# Side-chain edits in a minibinder for a Micrococcales helix-turn-helix protein

The target, a helix-turn-helix domain-containing protein from Micrococcales: MATIAPWTPDHDTQLAALHAQGLSVRHIAERMGMTKTRVADRARKAGLRWDRAQTAAATRAVVIDAKARRALLEHKLLDDAERLRAQMWEPHEYIDHGGKDYIEVRWQQDEPTPTDKLKLMSAATQAIDRSLKIAQHDSDGGTHEALSMLQRLADAIGVPEPGSVA

The starting binder, 79 residues long: SNKKLIRKAKKAIRTDERKIKVLEKEIERMEEKLKKSKLSKKKRKKIKEKIKSYKLAIRLYKVLIEFLESLIEELEEEE

Predicted starting complex, target first:
Amino acid sequence: MATIAPWTPDHDTQLAALHAQGLSVRHIAERMGMTKTRVADRARKAGLRWDRAQTAAATRAVVIDAKARRALLEHKLLDDAERLRAQMWEPHEYIDHGGKDYIEVRWQQDEPTPTDKLKLMSAATQAIDRSLKIAQHDSDGGTHEALSMLQRLADAIGVPEPGSVA
Amino acid sequence: SNKKLIRKAKKAIRTDERKIKVLEKEIERMEEKLKKSKLSKKKRKKIKEKIKSYKLAIRLYKVLIEFLESLIEELEEEE
């Protein structure tokens, strides 16, 4: 970004209109010709939120869709791996030092960056690898434990149970 | 840049594909052992559970590949 143009009241109107249409932060950024970070920051200041309940069915039906990937990243893989949680998402806080007035704001609905998505996929691969190493041992509880771990990971990322096509 | 991330995602896909092929071969070996070997019920059960674990892992790798392919498409769209 070479130059940052001032954010105008017209931009706030445009942002609110695009948000009302249901567009994601990423799509709004594309439409307005601005960075995702700048759009997210201004939406936060304007009190705009993206309603997670609006399309729970659409999220479930479109595993490949960016919204489905975000839901998967936020809920299921974070619950199963300490390393995944530490690397995937951090709340963003803004504190204004104007005397008594300060604002604590957390970004809880932002889509993970492409870098974060790749890190999550790598961490998921590592979790599969570790479960398989347990299964490779010919010990009594090991194969059962490995299957249990893999089933929990499958639940976390929304993979249907086995038994469909052989 | 998106180009660097795309290269990393493509490499991850190839790695996962290689892991699937290894697991498929291991499953074949275990299935053959179940057919040819005289095994106790306990040992047969352990091998069957190992096959289930490997099959589930293959499905998980395939889903991760689909996610990586979608990520590449998203990155190419943002260019």

The site is largely helical. The binder's second helix runs from target Pro114 and Leu118, past Met121, Ile128 and Leu132, to Thr143, Leu150 and the loop bearing Val159 and Pro160. Its first helix adds contacts with target Leu118, Asp129 and Leu132.

Nothing here was tested at the bench: all structures and effects on binding are computed predictions. Each variant is made from, and compared with, the parent sequence, meaning the best design so far. Edits always refer to the binder, and residues numbered above 79 always belong to the target.

## 1. Positions 46, 54, 57 and 78

Changing lysine 46 to arginine, tyrosine 54 to phenylalanine, alanine 57 to valine and glutamate 78 to methionine is expected to hurt. The arginine keeps the salt bridge to target Asp140, the phenylalanine adds Gln136 to its Leu132 contact, the valine gains Ile128, and the methionine only grazes Pro114. These added contacts do not explain the decline.

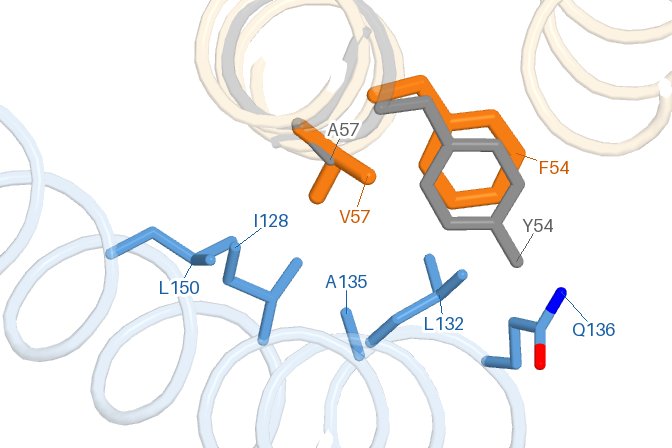
Alanine 57 to valine and tyrosine 54 to phenylalanine near target Ile128, Leu132 and Gln136, with old side chains gray, new ones orange and target residues blue. The close-ups each come from a single predicted structure, whose polar contacts are dashed; only those that persist from model to model count as bonds in the text.

## 2. Positions 68 and 78

Leucine 68 to phenylalanine, with glutamate 78 to arginine, is expected to make little difference. The ring keeps the leucine's contact with target Met121 and reaches Leu118, while the arginine just brushes Pro114. Neither edit is kept.

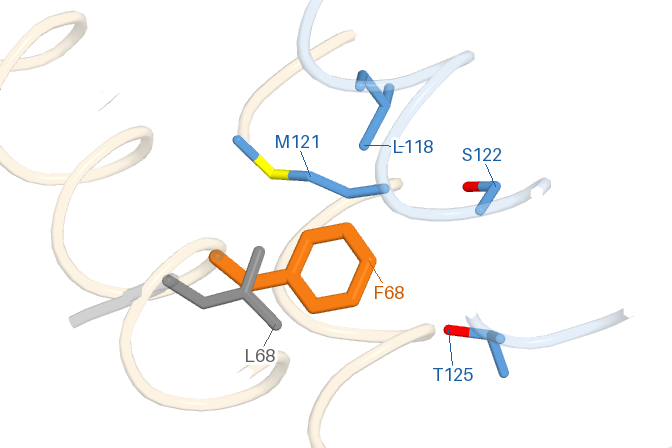
Leucine 68 to phenylalanine beside target Leu118 and Met121.

## 3. Positions 46 and 63

With lysine 46 to tyrosine and valine 63 to threonine, predicted binding stays about level. The tyrosine trades the salt bridge with target Asp140 for packing against Thr143. Threonine, shaped much like valine, still meets Val159. The parent sequence stands.

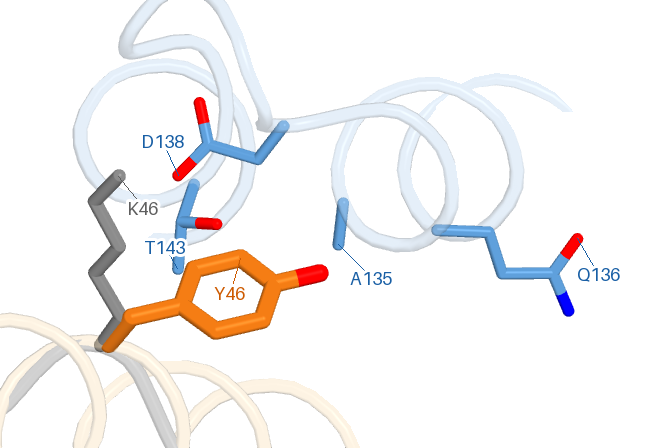
Lysine 46 to tyrosine near target Asp138 and Thr143, with the old binder overlaid on the new pose.

## 4. Positions 19, 70, 71 and 77

Together, lysine 19 to serine, serine 70 to lysine, leucine 71 to phenylalanine and glutamate 77 to isoleucine are expected to hurt badly. No reliable binding pose emerges. In the parent sequence, binder Lys19 pairs with target Asp129 and Leu71 rests against Pro114, Lys117 and Leu118, whereas positions 70 and 77 make no lasting contact. The first two are therefore the likelier culprits.

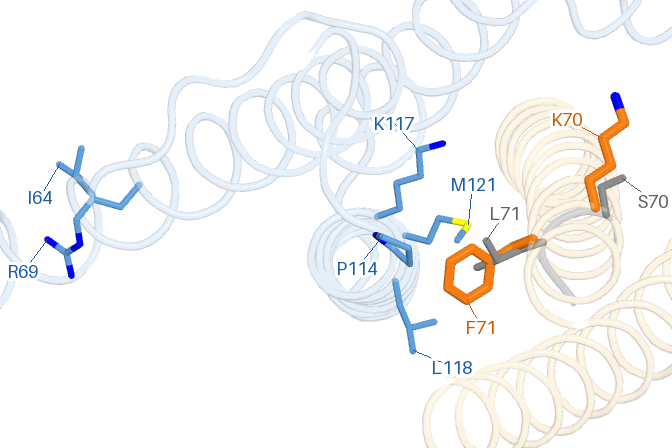
Leucine 71 to phenylalanine and serine 70 to lysine, with target Pro114, Lys117 and Leu118.

## 5. Positions 59 and 61

Arginine 59 to serine and tyrosine 61 to lysine are jointly expected to hurt. The arginine hydrogen-bonds to the backbone of target Pro160 and lies against Pro162; the short serine scarcely reaches that loop. The lysine retains contact with Ile128 and replaces a hydrogen bond to Asp129 with a salt bridge. Either the lost loop bond or the lost ring could be responsible.

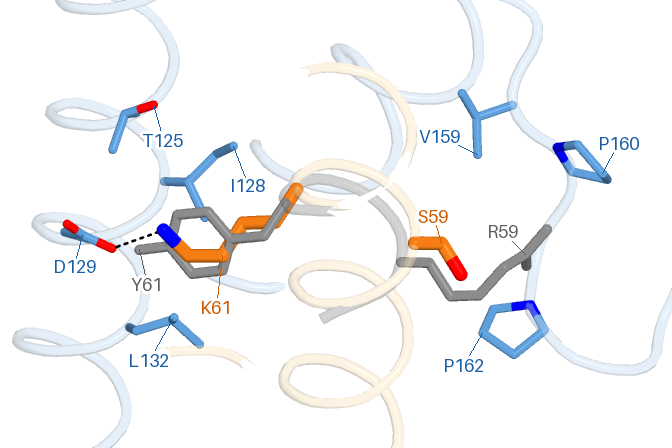
Tyrosine 61 to lysine and arginine 59 to serine, with target Ile128, Asp129, Pro160 and Pro162.

## 6. Positions 16 and 59

Combining aspartate 16 to valine with arginine 59 to leucine is also expected to hurt. Position 16 only skims target Thr125 in either form. The leucine lies against Val159 and Pro162, but its side chain cannot hydrogen-bond to Pro160, suggesting that nonpolar contact is a poor substitute here.

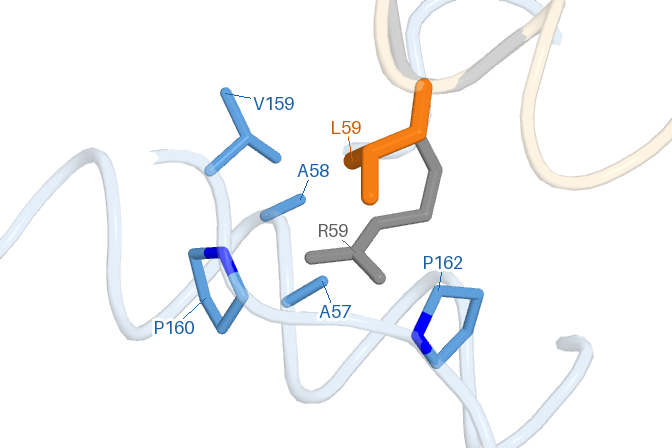
Arginine 59 to leucine by target Val159, Pro160 and Pro162, with the old binder overlaid.

## 7. Positions 53 and 60

Serine 53 to isoleucine, paired with leucine 60 to serine, is expected to help. Where the serine made only glancing contacts, the isoleucine settles against target Ala135, Thr143 and Leu147. Position 60 keeps Ile128 but gives up Leu150, Leu153, Ala154, Ile157 and Val159. Nearby, binder Leu56 gains Ala154 and Leu64 gains Ile157, while Ala57 loses Leu150.

Hydrophobic bulk at 53 may fill a gap, and a smaller residue at 60 may let its neighbours approach, though neither effect is isolated. This variant becomes the parent sequence.

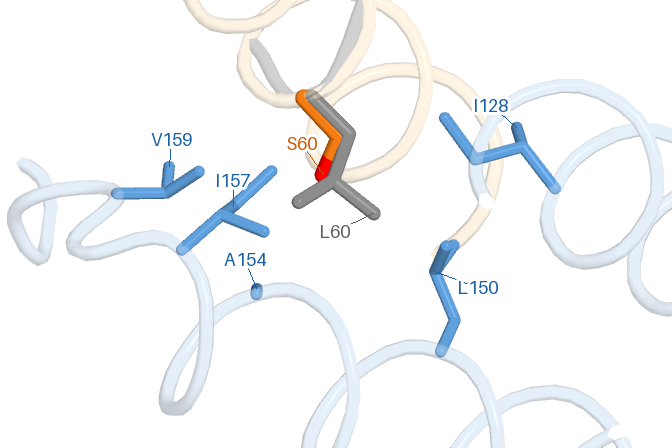
Leucine 60 to serine among target Ile128, Leu150, Ala154 and Ile157, with the old binder overlaid.

## 8. Positions 5 and 8

Leucine 5 to valine and lysine 8 to histidine leave predicted binding essentially unchanged. On the first helix, the valine firms up a faint contact with target Pro114, and the histidine meets Leu118 as the lysine does. This edge seems tolerant, and neither edit is retained.

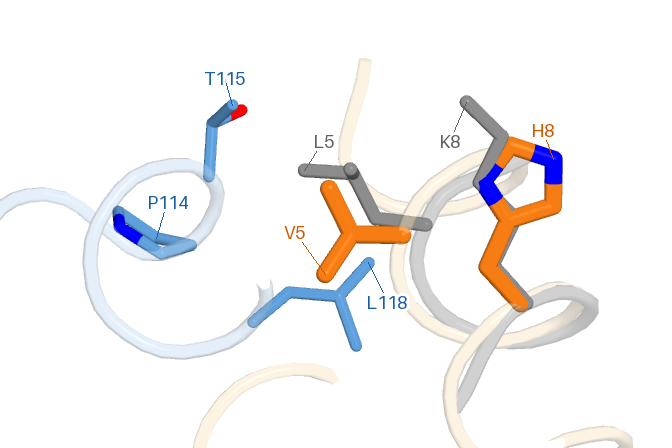
Leucine 5 to valine and lysine 8 to histidine by target Pro114 and Leu118, with the old binder overlaid.

## 9. Positions 23, 52, 70 and 74

A variant carrying leucine 23 to phenylalanine, lysine 52 to phenylalanine, serine 70 to tryptophan and glutamate 74 to glutamine is expected to hurt severely. It cannot be placed on the target with confidence. Rings replace the side chains touching target Leu132 and Leu147, and glutamine cannot keep the salt bridge to Lys117. Crowding or lost charge could each contribute.

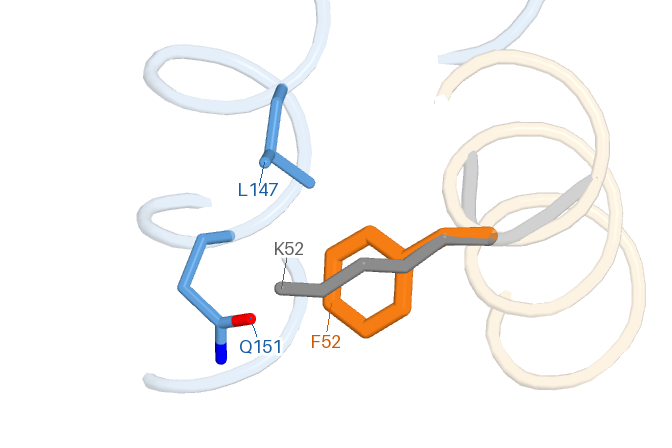
Lysine 52 to phenylalanine near target Leu147 and Gln151, with the variant placed on the earlier pose.

## 10. Positions 59 and 67

Arginine 59 to histidine plus phenylalanine 67 to leucine is expected to hurt a great deal. The histidine touches target Val159 but loses the Pro160 hydrogen bond and the Pro162 contact. The leucine still meets Met121, with less surface than the ring. Both may matter, although the contacts hardly account for so large a drop.

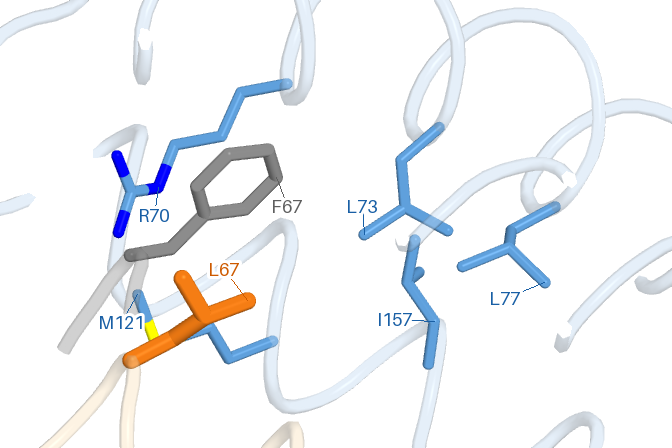
Phenylalanine 67 to leucine near target Met121 and Ile157.

## 11. Positions 46 and 67

Little change is expected from lysine 46 to tyrosine with phenylalanine 67 to tyrosine. Position 46 exchanges its bonds to target Asp140 and the Asp138 backbone for contact with Thr143. Binder Tyr67 stays against Met121 and hydrogen-bonds to the Ile157 backbone, while Tyr54 gains a bond to Gln136. Gains and losses may cancel, and the parent sequence is unchanged.

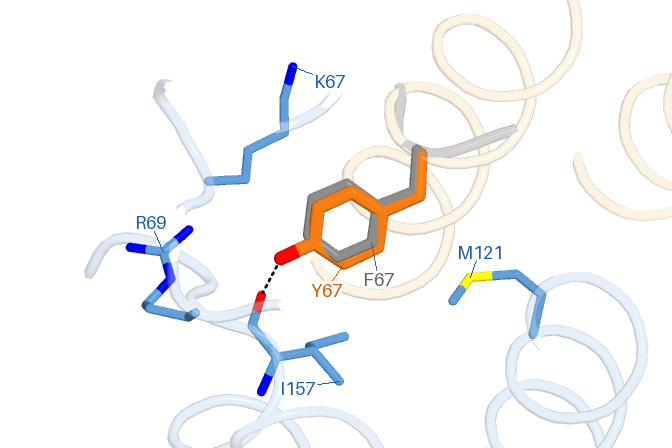
Phenylalanine 67 to tyrosine near target Met121 and Ile157, with the old binder overlaid.

## 12. Positions 23, 42, 59 and 71

Leucine 23 to glutamate, lysine 42 to glutamine, arginine 59 to phenylalanine and leucine 71 to lysine are together expected to hurt greatly. No dependable pose is found. Charges replace the leucines that cover target Leu132 and Leu118, one of them beside the like-charged Lys117, and phenylalanine cannot make the arginine's bond to Pro160. Any of these could be costly; position 42 has no stable contact to lose.

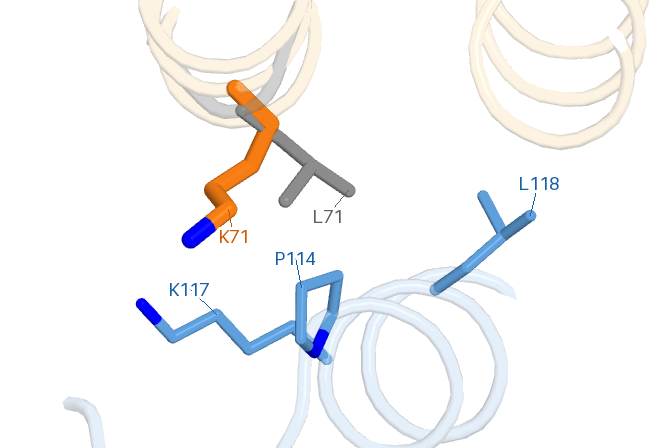
Leucine 71 to lysine by target Pro114, Lys117 and Leu118, with the variant placed on the earlier pose.

## 13. Positions 17, 57, 59 and 64

Changing glutamate 17 to glutamine, alanine 57 to tyrosine, arginine 59 to histidine and leucine 64 to phenylalanine is expected to hurt markedly. Position 17 stays clear of the target. The tyrosine adds contacts that include hydrogen bonds to target Ser131, and the phenylalanine extends to Arg85, Met121 and Ile128. However, the pose shifts: binder Ile53 loses Ala135, Leu56 loses Gln151 and Ala154, and His59 meets Ala154 instead of the loop. The large rings may push the helix out of its seat.

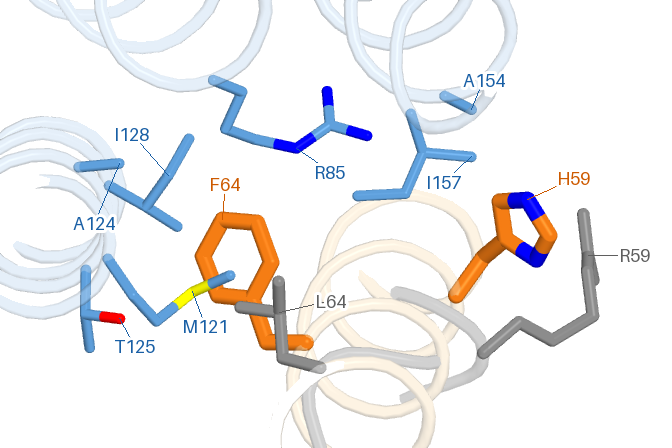
Leucine 64 to phenylalanine and arginine 59 to histidine, with target Arg85, Met121, Ile128 and Ala154.

## 14. Positions 5, 56, 71 and 74

Leucine 5 to lysine, leucine 56 to glutamate, leucine 71 to alanine and glutamate 74 to lysine are expected to hurt sharply as a set. The binder's placement becomes uncertain. Plausible causes are an acid where leucine covers target Leu150 and Ala154, an alanine too short to cover Pro114 and Leu118, and a reversed charge facing Lys117.

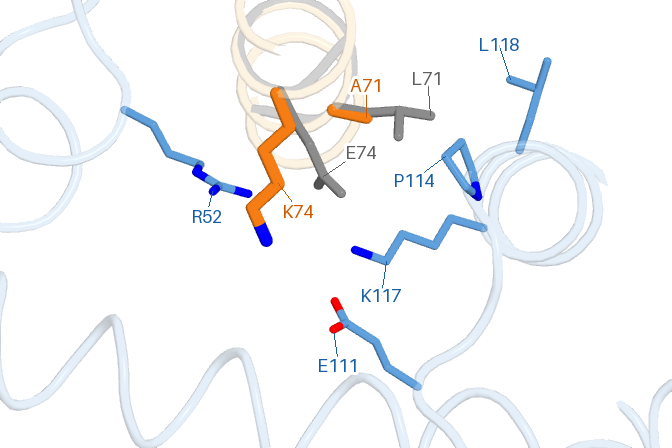
Glutamate 74 to lysine and leucine 71 to alanine near target Glu111, Lys117 and Leu118, placed on the earlier pose.

## 15. Positions 56, 60, 61 and 64

A large loss in binding is expected from leucine 56 to lysine, serine 60 to alanine, tyrosine 61 to histidine and leucine 64 to phenylalanine. The variant has no convincing pose. It brings a charge toward target Leu150, shortens the ring that spans Ile128, Asp129 and Leu132, and adds bulk near Ala124. The share of each edit is unknown.

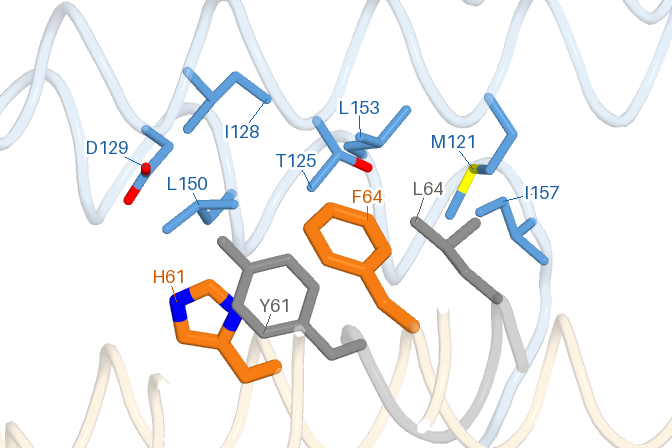
Leucine 64 to phenylalanine and tyrosine 61 to histidine, with target Met121, Ile128 and Asp129.

## 16. Positions 50, 63, 64 and 67

Lysine 50 to leucine, valine 63 to threonine, leucine 64 to isoleucine and phenylalanine 67 to tyrosine are collectively expected to help. Binder Leu50 sits against target Ala135 and Thr143, where the lysine makes only faint contacts. Thr63 keeps Ile157 and Val159, Ile64 swaps Thr125 for Met121, and Tyr67 both touches Ile157 and bonds to its backbone. Binder Glu49 and Tyr54 gain hydrogen bonds to Thr143 and Gln136, respectively.

The edits at 63 and 67 appeared earlier in neutral variants, hinting that the gain comes from 50, 64 or the combination. All four enter the parent sequence.

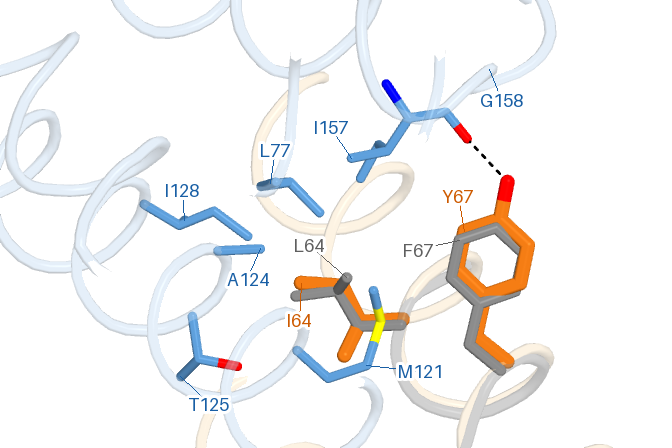
Leucine 64 to isoleucine and phenylalanine 67 to tyrosine among target Met121, Ala124 and Ile157.

## 17. Positions 19, 53, 63 and 67

Lysine 19 to methionine, isoleucine 53 to leucine, threonine 63 to isoleucine and tyrosine 67 to methionine are expected to hurt heavily. The salt bridge to target Asp129 and the bond to the Ile157 backbone disappear, although position 63 keeps its partners. Binder Leu53 leaves Ala135 and Thr143 for Leu132, Ala146 and Leu150, and the hydrogen bonds from Glu49 and Tyr54 are lost. Nonpolar contacts apparently do not compensate for these polar links.

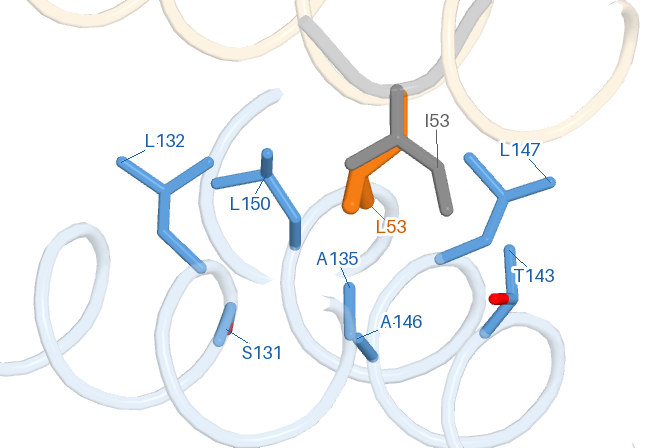
Isoleucine 53 to leucine among target Leu132, Ala135, Thr143 and Leu147.

## What the target asks of a binder

The best design is variant 16, which also carries both edits of variant 7: SNKKLIRKAKKAIRTDERKIKVLEKEIERMEEKLKKSKLSKKKRKKIKELIKIYKLAIRSYKTIIEYLESLIEELEEEE

It is predicted to bind far better than the starting design, and its interface is modelled with confidence.

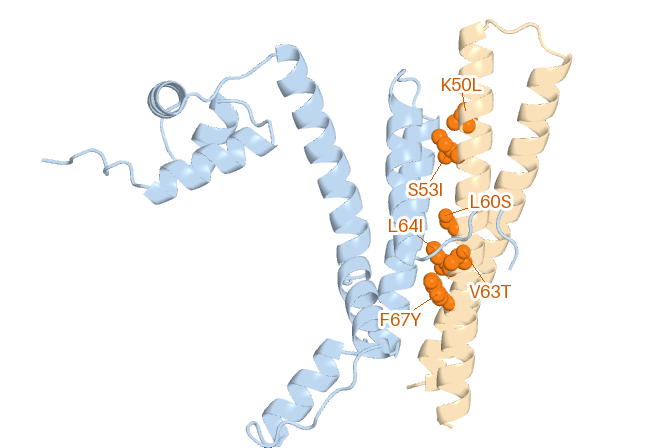
The final complex, with the target pale blue, the binder pale orange and side chains that differ from the start as orange spheres.

The predictions favor a stripe of aliphatic side chains along the binder's second helix: Leu50 and Ile53 against target Ala135 and Thr143, Leu56 against Leu150, Ile64 against Met121 and Ala124, and Leu71 against Pro114 and Leu118. Between them, binder positions 57 and 60 appear best kept small.

The favored polar links join binder Arg59 to the target Pro160 backbone, Tyr67 to the Ile157 backbone, Lys19 and Tyr61 to Asp129, and Glu74 to Lys117. Binder positions 5, 8, 46 and 68 seem more forgiving.

Because the edits came in groups, the warnings are inferences. The predictions argue against replacing binder Arg59, Lys19 or Leu71, putting charges at 23 or 56, and placing aromatic rings at 57 or 64, even where they add contacts.